# Nanobody design review: a Streptomyces LuxR-family regulator

The target is a LuxR-family regulatory protein from Streptomyces.

Target sequence: MRLVAEGDSLLFPAAVRRLAAGRGNESARRVLERAALTGREREVLRLMAGGLSNAEIAGRLVLGGETVKSHVSSVLAKLGARDRTQAVITAYESGFITPG

Starting nanobody, numbered sequentially along the chain: EVQLVESGGGVVQPGRSLRLSCAASGFTLSSTDMHWVRQAPGKGLEWIGYIDTFGFTQYNPSLKSLVTISRDDSTNTLYLQMNSLRAEDTAIYYCAKPDTDDTPPGDIDGLGYWGKGTLVTVSS

Co-folded model of the target and the binder:
């Protein structure tokens, strides 16, 4: 069993992830559903989970930088996430993002 | 112009399954969230669920074991699969498209484009 790190993310070993997924998936899915993210906010969350910076998101979505910062803030607040890393973990644990 | 046309409704026996279709024209289904909503006789509108542009689905918790939303991008058609139908599932079923990307899930007021609906009657 080996811990794998990629950039600013930390990946749990597959066996540990499988054991946690049942309970984590239910709790994380509930968080995502209660957040009631808009379509634009879900787009922003997907790009955050893909590792894009706010500037890269702004370029990809053809939005102003302040608009992206506002969406990122809203996503964090609605998910109850302290930071981008926590929001991305929620996105994966909830099944919103499926590892490909 | 945006058009949504539902089909596949009719009379079915309790316990059976039914798949409704929603043919879309004037836009690409995968470019927006797509919703299903129903209205039982004498009742208000009830949100069923949605499918987003990436295929992620979310359902009304009271219905999620009974329904599945899917779409076929090659035919620009949205589907609602309903299983184990009960008399209380008798309703007019609508597909709907939000006005903007700022519509939260379950916010029926933000759905600006609706089909005419298709009637499903669950009766023995």
């Amino acid at each position: 069993m080996r811990l794998v790190a990629e950039g600013d993310s930390l990946l749990f070993p597959a066996a540990v992830r499988r054991l946690a997924a049942g309970r984590g998936n239910e709790s994380a899915r509930r968080v995502l559903e209660r957040a009631a993210l808009t379509g634009r906010e879900r787009e922003v969350l997907r790009l955050m989970a893909g590792g894009l910076s706010n500037a890269e998101i702004a370029g990809r979505l053809v939005l102003g930088g302040e608009t992206v910062k506002s969406h990122v803030s809203s996503v964090l607040a609605k998910l109850g996430a302290r930071d981008r890393t926590q929001a991305v973990i929620t996105a994966y644990e909830s099944g919103f993002i499926t590892p490909g | 112009e945006v058009q949504l046309v539902e089909s596949g409704g009719g009379v079915v026996q309790p316990g059976r399954s039914l798949r409704l279709s929603c043919a879309a024209s004037g836009f690409t289904l995968s470019s927006t969230d797509m919703h299903w909503v129903r209205q039982a006789p004498g009742k208000g509108l009830e949100w069923i669920g949605y499918i987003d542009t990436f295929g992620f689905t979310q359902y009304n918790p009271s219905l999620k074991s009974l329904v599945t939303i899917s779409r076929d991008d090659s035919t620009n058609t949205l589907y609602l699969q309903m299983n184990s139908l009960r008399a209380e599932d008798t309703a007019i079923y609508y597909c709907a498209k939000p006005d903007t990307d700022d519509t939260p899930p379950g916010d029926i007021d933000g759905l600006g484009y609706w089909g005419k609906g298709t009637l499903v009657t669950v009766s023995s």

All structures and binding outcomes here are computed predictions, not measurements.

## 1. D52S

D52S, in CDR2, makes a poorer predicted binder than the starting nanobody, which remains the working design. The binder's D52 forms salt bridges with R42 and R46, which lie one turn apart on a target helix. The variant has no reliable modelled pose, but a short, neutral serine plausibly leaves these arginines without a countercharge.

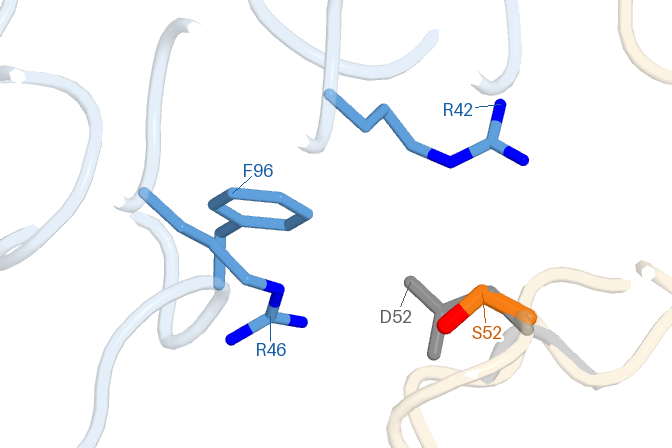
D52S laid onto the earlier design's pose, with the old side chain in gray, the new one in orange and target R42, R46 and F96 in blue. Each close-up shows one of several predicted models, with close polar atoms joined by dashes; a bond that most other predictions lack is treated as absent in the text.

## 2. Y50E and P105Y

Y50E in CDR2 and P105Y in CDR3 are together disfavored by the calculation. In the working design, Y50 lies against target R42 and hydrogen-bonds to it, while P105 rests on target A36. Glutamate offers the arginine an opposite charge but gives up the aromatic ring. The variant cannot be placed with confidence, and the effects of its mutations cannot be separated.

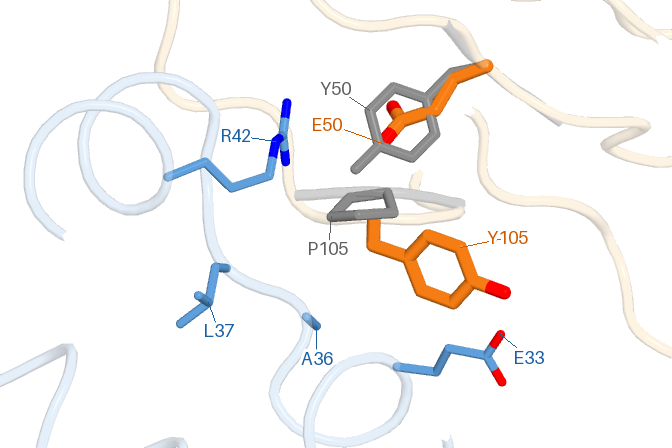
Y50E and P105Y laid onto the earlier pose, near target E33, A36, L37 and R42.

## 3. P105Y

P105Y alone ranks worse than the working design. No dependable pose shows what replaces the proline's contact with target A36. Proline is compact and restrains the backbone, so tyrosine may crowd the target loop or loosen CDR3. This mutation could account for the previous result, which leaves the effect of Y50E unknown.

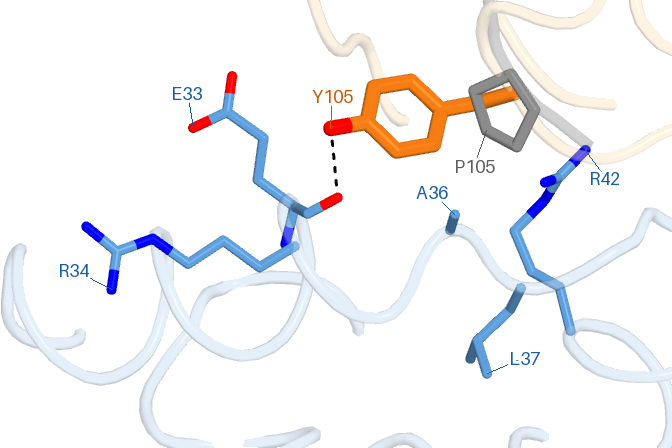
P105Y with target E33, R34, A36, L37 and R42.

## 4. D33E and Y50H

Combining D33E in CDR1 with Y50H is predicted to be damaging. Both original residues hold target R42, D33 through a salt bridge and Y50 through packing and a hydrogen bond. The variant's binding geometry is uncertain. Since glutamate keeps the charge, the likely problem is fit, from the longer acid, the smaller ring or both.

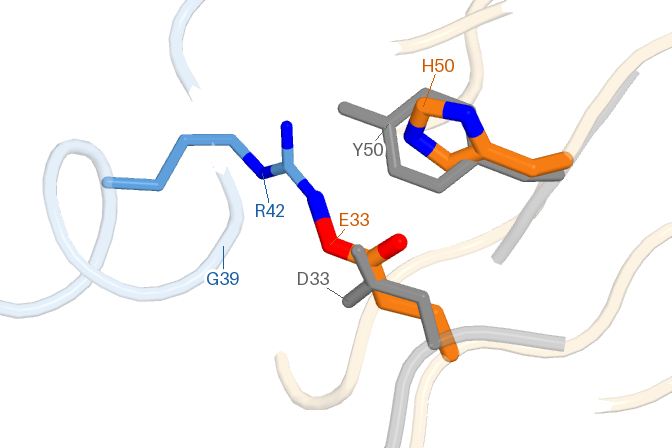
D33E and Y50H with target G39 and R42.

## 5. F56S and D101E

The variant with F56S in CDR2 and D101E in CDR3 is a poorer predicted binder. The binder's F56 covers target L32 and F96. Its D101 makes main-chain hydrogen bonds with the backbone of target G39 and R40, and forms a salt bridge with R40, despite lying near the like charge of target E43. Serine removes hydrophobic surface and glutamate may misplace the acid, but without a trustworthy pose both explanations are tentative.

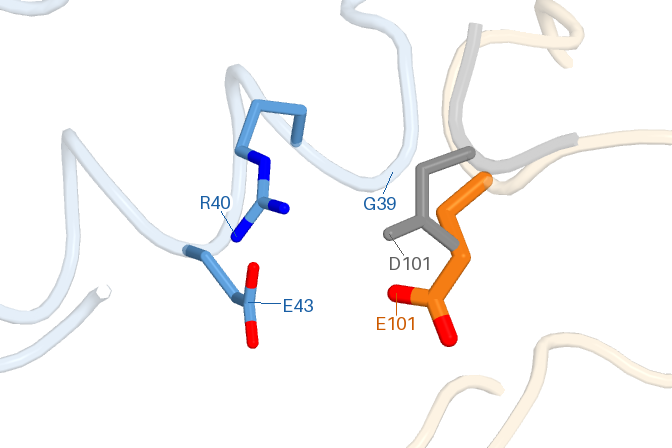
D101E laid onto the earlier pose, beside target G39, R40 and E43.

## 6. F56I and T103Q

F56I paired with T103Q in CDR3 ranks worse. Isoleucine is still hydrophobic, but may cover target L32 and F96 less well than a flat ring does. The binder's T103 only grazes target T38 and G39, making position 56 the likelier cause, although neither mutation is isolated and the new contacts are unresolved.

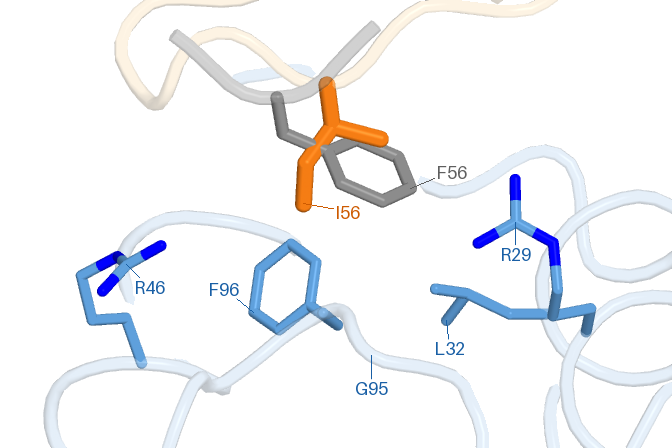
F56I with target R29, L32, R46, G95 and F96.

## 7. Y50Q and T103S

Y50Q with T103S is disfavored by the calculation. Glutamine can hydrogen-bond, but lacks the ring that Y50 lays against target R42, and no convincing pose emerges. Every variant replacing Y50 so far ranks worse, which suggests that the tyrosine matters, though each also carries a second mutation.

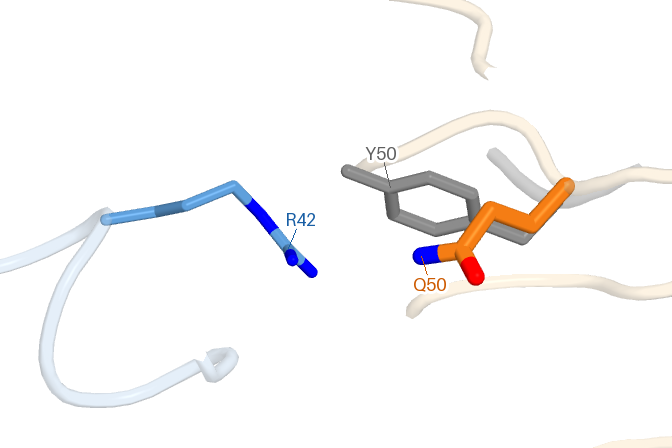
Y50Q beside target R42.

## 8. D52K

D52K is predicted to be damaging. It puts a positive charge where aspartate pairs with target R42 and R46, so repulsion is plausible, although the variant's placement is unreliable. Taken with D52S, the result points to a need for the acid itself.

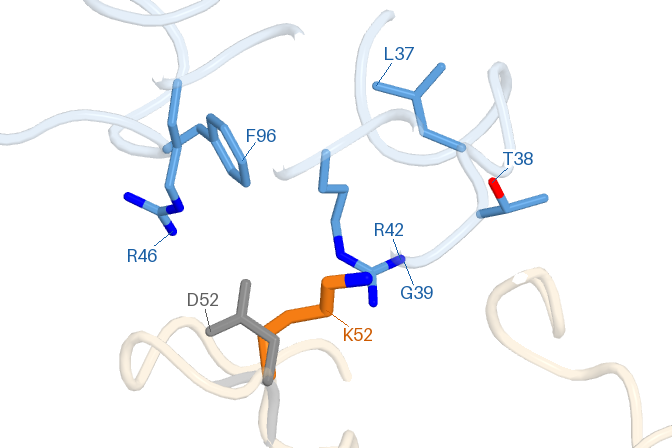
D52K laid onto the earlier pose, with target residues including R42, R46 and F96.

## 9. Q58A and P104M

Q58A in CDR2 and P104M in CDR3 are predicted to be tolerated, ranking about level with the working design, and are not kept. Alanine still packs against target E33, as Q58 does. Methionine trades the packing of P104 on target T38 for glancing contact with target A36, T38 and K78. Elsewhere, binder T57 gains a hydrogen bond to target R29 and binder P105 reaches target L37, so gains and losses may cancel.

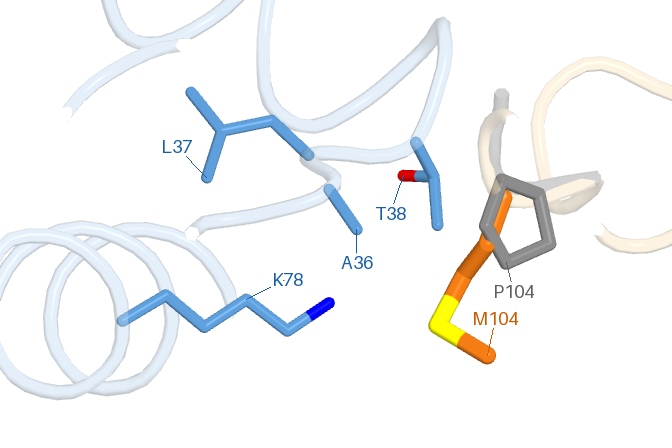
P104M with target A36, L37, T38 and K78.

## 10. F54W and T57Y

F54W and T57Y, both in CDR2, give a better predicted binder, which becomes the working design. Tryptophan lies against target R46 as phenylalanine does, and its larger, electron-rich ring may suit the arginine better. Where T57 only brushes target R29, Y57 hydrogen-bonds to it through the binder's backbone. Binder P104 also gains packing against target A36. Either mutation, or both, could supply the gain.

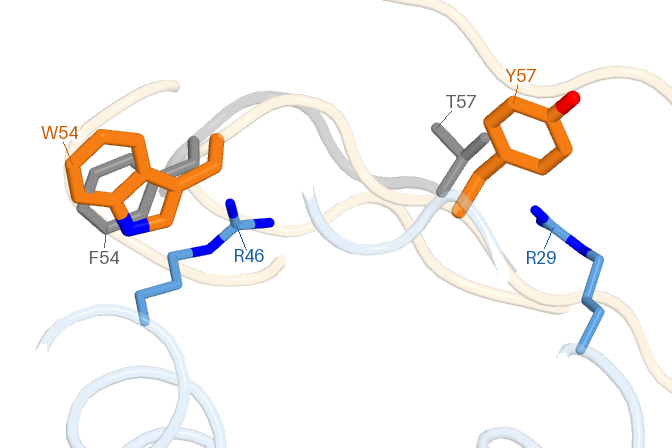
F54W and T57Y with target R29 and R46.

## 11. Y57E and T103Y

With Y57E and T103Y, the variant ranks worse than the new working design. Despite its complementary charge, E57 hardly contacts target R29, and the backbone hydrogen bond disappears. Y103, like threonine, only skims target T38 and G39. Binder F56 gains contact with target G95, but D52 loses its salt bridge to target R42 and P104 its packing on target T38, suggesting a disturbance beyond the mutated sites.

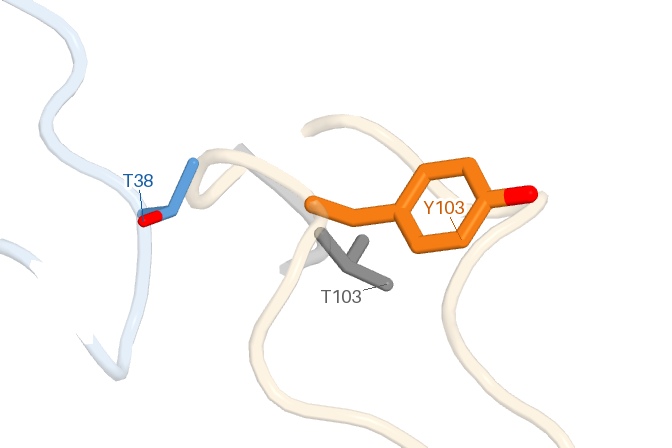
T103Y beside target T38.

## 12. Y57T and T103V

Y57T and T103V leave the ranking about unchanged and are not adopted. The restored threonine keeps the backbone hydrogen bond to target R29, so that bond does not require tyrosine. V103 stays at the margin of target T38 and G39, and binder K64 gains a salt bridge with target E33. The result hints that W54 drives the earlier gain, though the presence of T103V prevents a clean comparison.

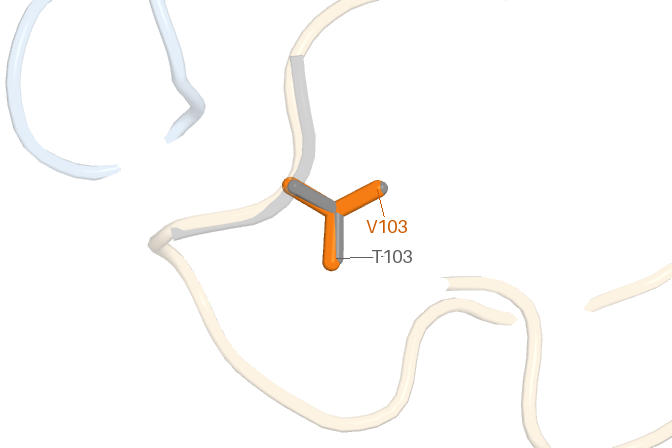
T103V, with no target residue close enough to be drawn.

## 13. F56W

F56W is predicted to be advantageous and joins the working design. By this stage F56 packs against target R29, L32 and F96; tryptophan keeps these contacts and adds target G95. Binder P104 loses its contact with target A36, evidently without cancelling the benefit. A broader ring probably covers this largely nonpolar patch more fully, consistent with the poorer serine and isoleucine variants.

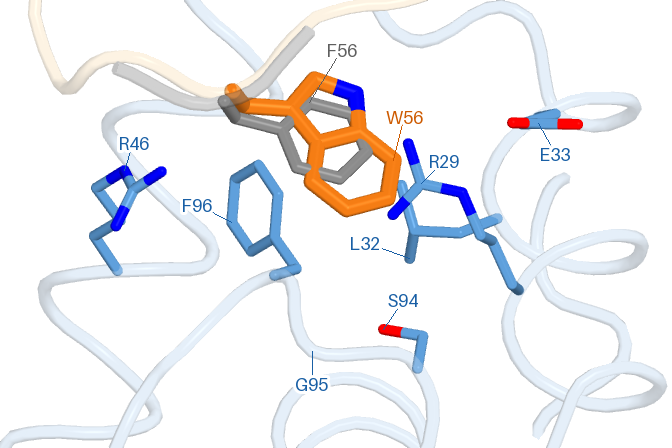
F56W among target residues including R29, L32, G95 and F96.

## 14. D52Y and Y57N

D52Y together with Y57N ranks far worse. Tyrosine at 52 packs against target R42 but forfeits the salt bridges to R42 and R46. N57 keeps the backbone hydrogen bond to target R29 and adds further hydrogen bonding to it. Given the serine and lysine results at 52, the lost charge is the likeliest cause, and the new contacts appear unable to make up for it.

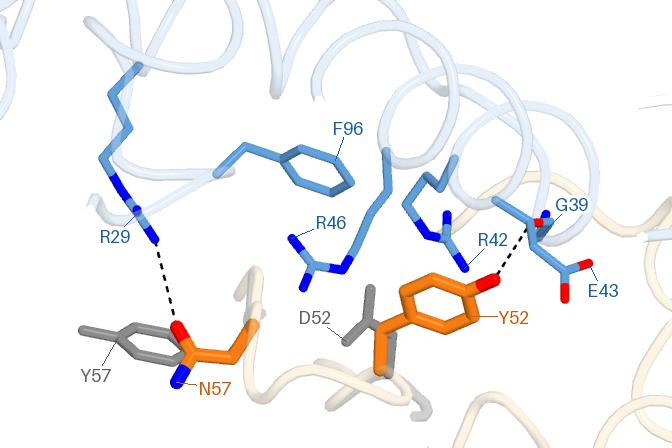
D52Y and Y57N with target residues including R29, R42 and R46.

## 15. W56D

W56D produces a far poorer predicted binder. The ring that spans target R29, L32, G95 and F96 gives way to a small acid, and the variant has no well-defined pose. Even with R29 nearby, this patch seems to need broad nonpolar contact, and burying a carboxylate there would probably be costly.

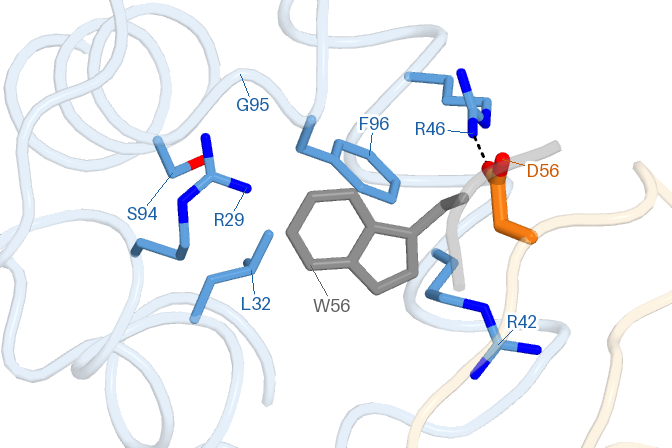
W56D with target residues including R29, L32, G95 and F96.

## 16. T53S and L111F

T53S in CDR2 and L111F in CDR3 are favored by the calculation, and both are carried forward. Neither position makes steady contact with the target before or after mutation, so the contacts do not explain the gain. An indirect effect on loop shape is possible, from either change.

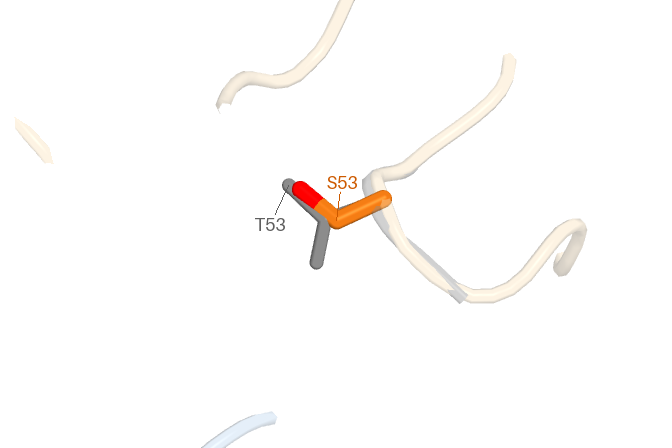
T53S, with no target residue near enough to be drawn.

## 17. Y57T and T103V

Y57T and T103V, applied to the updated working design, again rank about the same and are not kept. The backbone hydrogen bond from position 57 to target R29 persists, and valine, like threonine, makes only fleeting contact with target T38 and G39.

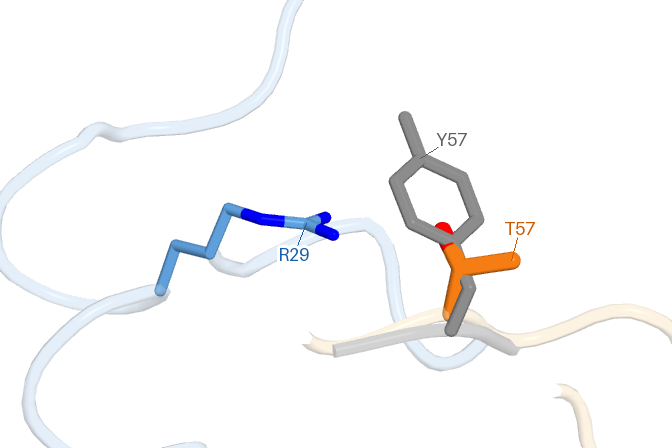
Y57T beside target R29.

## The final design and what the target wants

The best design comes from variant 16 and carries T53S, F54W, F56W, T57Y and L111F. It is a far better predicted binder than the start, with moderate confidence in its modelled interface.

Final sequence: EVQLVESGGGVVQPGRSLRLSCAASGFTLSSTDMHWVRQAPGKGLEWIGYIDSWGWYQYNPSLKSLVTISRDDSTNTLYLQMNSLRAEDTAIYYCAKPDTDDTPPGDIDGFGYWGKGTLVTVSS

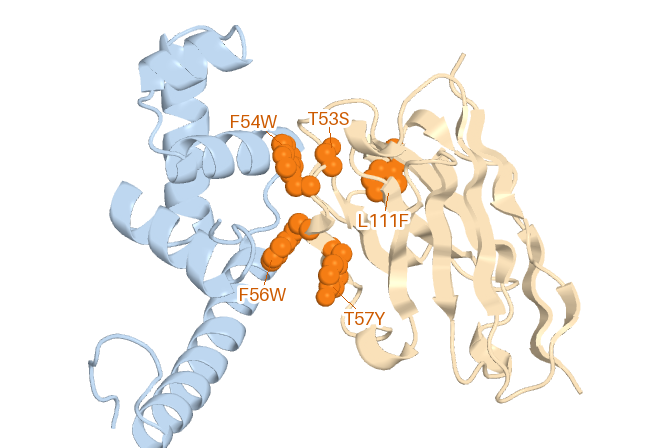
The whole final complex, with the target in pale blue, the binder in pale orange and side chains that differ from the start as orange spheres.

The predictions favor acids and aromatic rings around the target's arginines. In the final model, binder D33 and D52 form salt bridges with target R42, and binder Y50 adds packing and a hydrogen bond. D52 no longer bridges to target R46, while binder W54 lies against target E43 and R46. The clearest single gain is tryptophan at binder position 56, spread over target R29, L32, G95 and F96.

In CDR3, the favored designs retain D101 against target G39 and R40, though it is never varied alone, and the compact P105 against target A36 and L37. Binder positions 57, 58, 103 and 104 appear more permissive, accepting Y57T with T103V and Q58A with P104M, but not Y57E with T103Y. The calculations argue against removing the acid at 52, putting a small or charged residue at 56 or placing tyrosine at 105, and, less conclusively, against replacing Y50.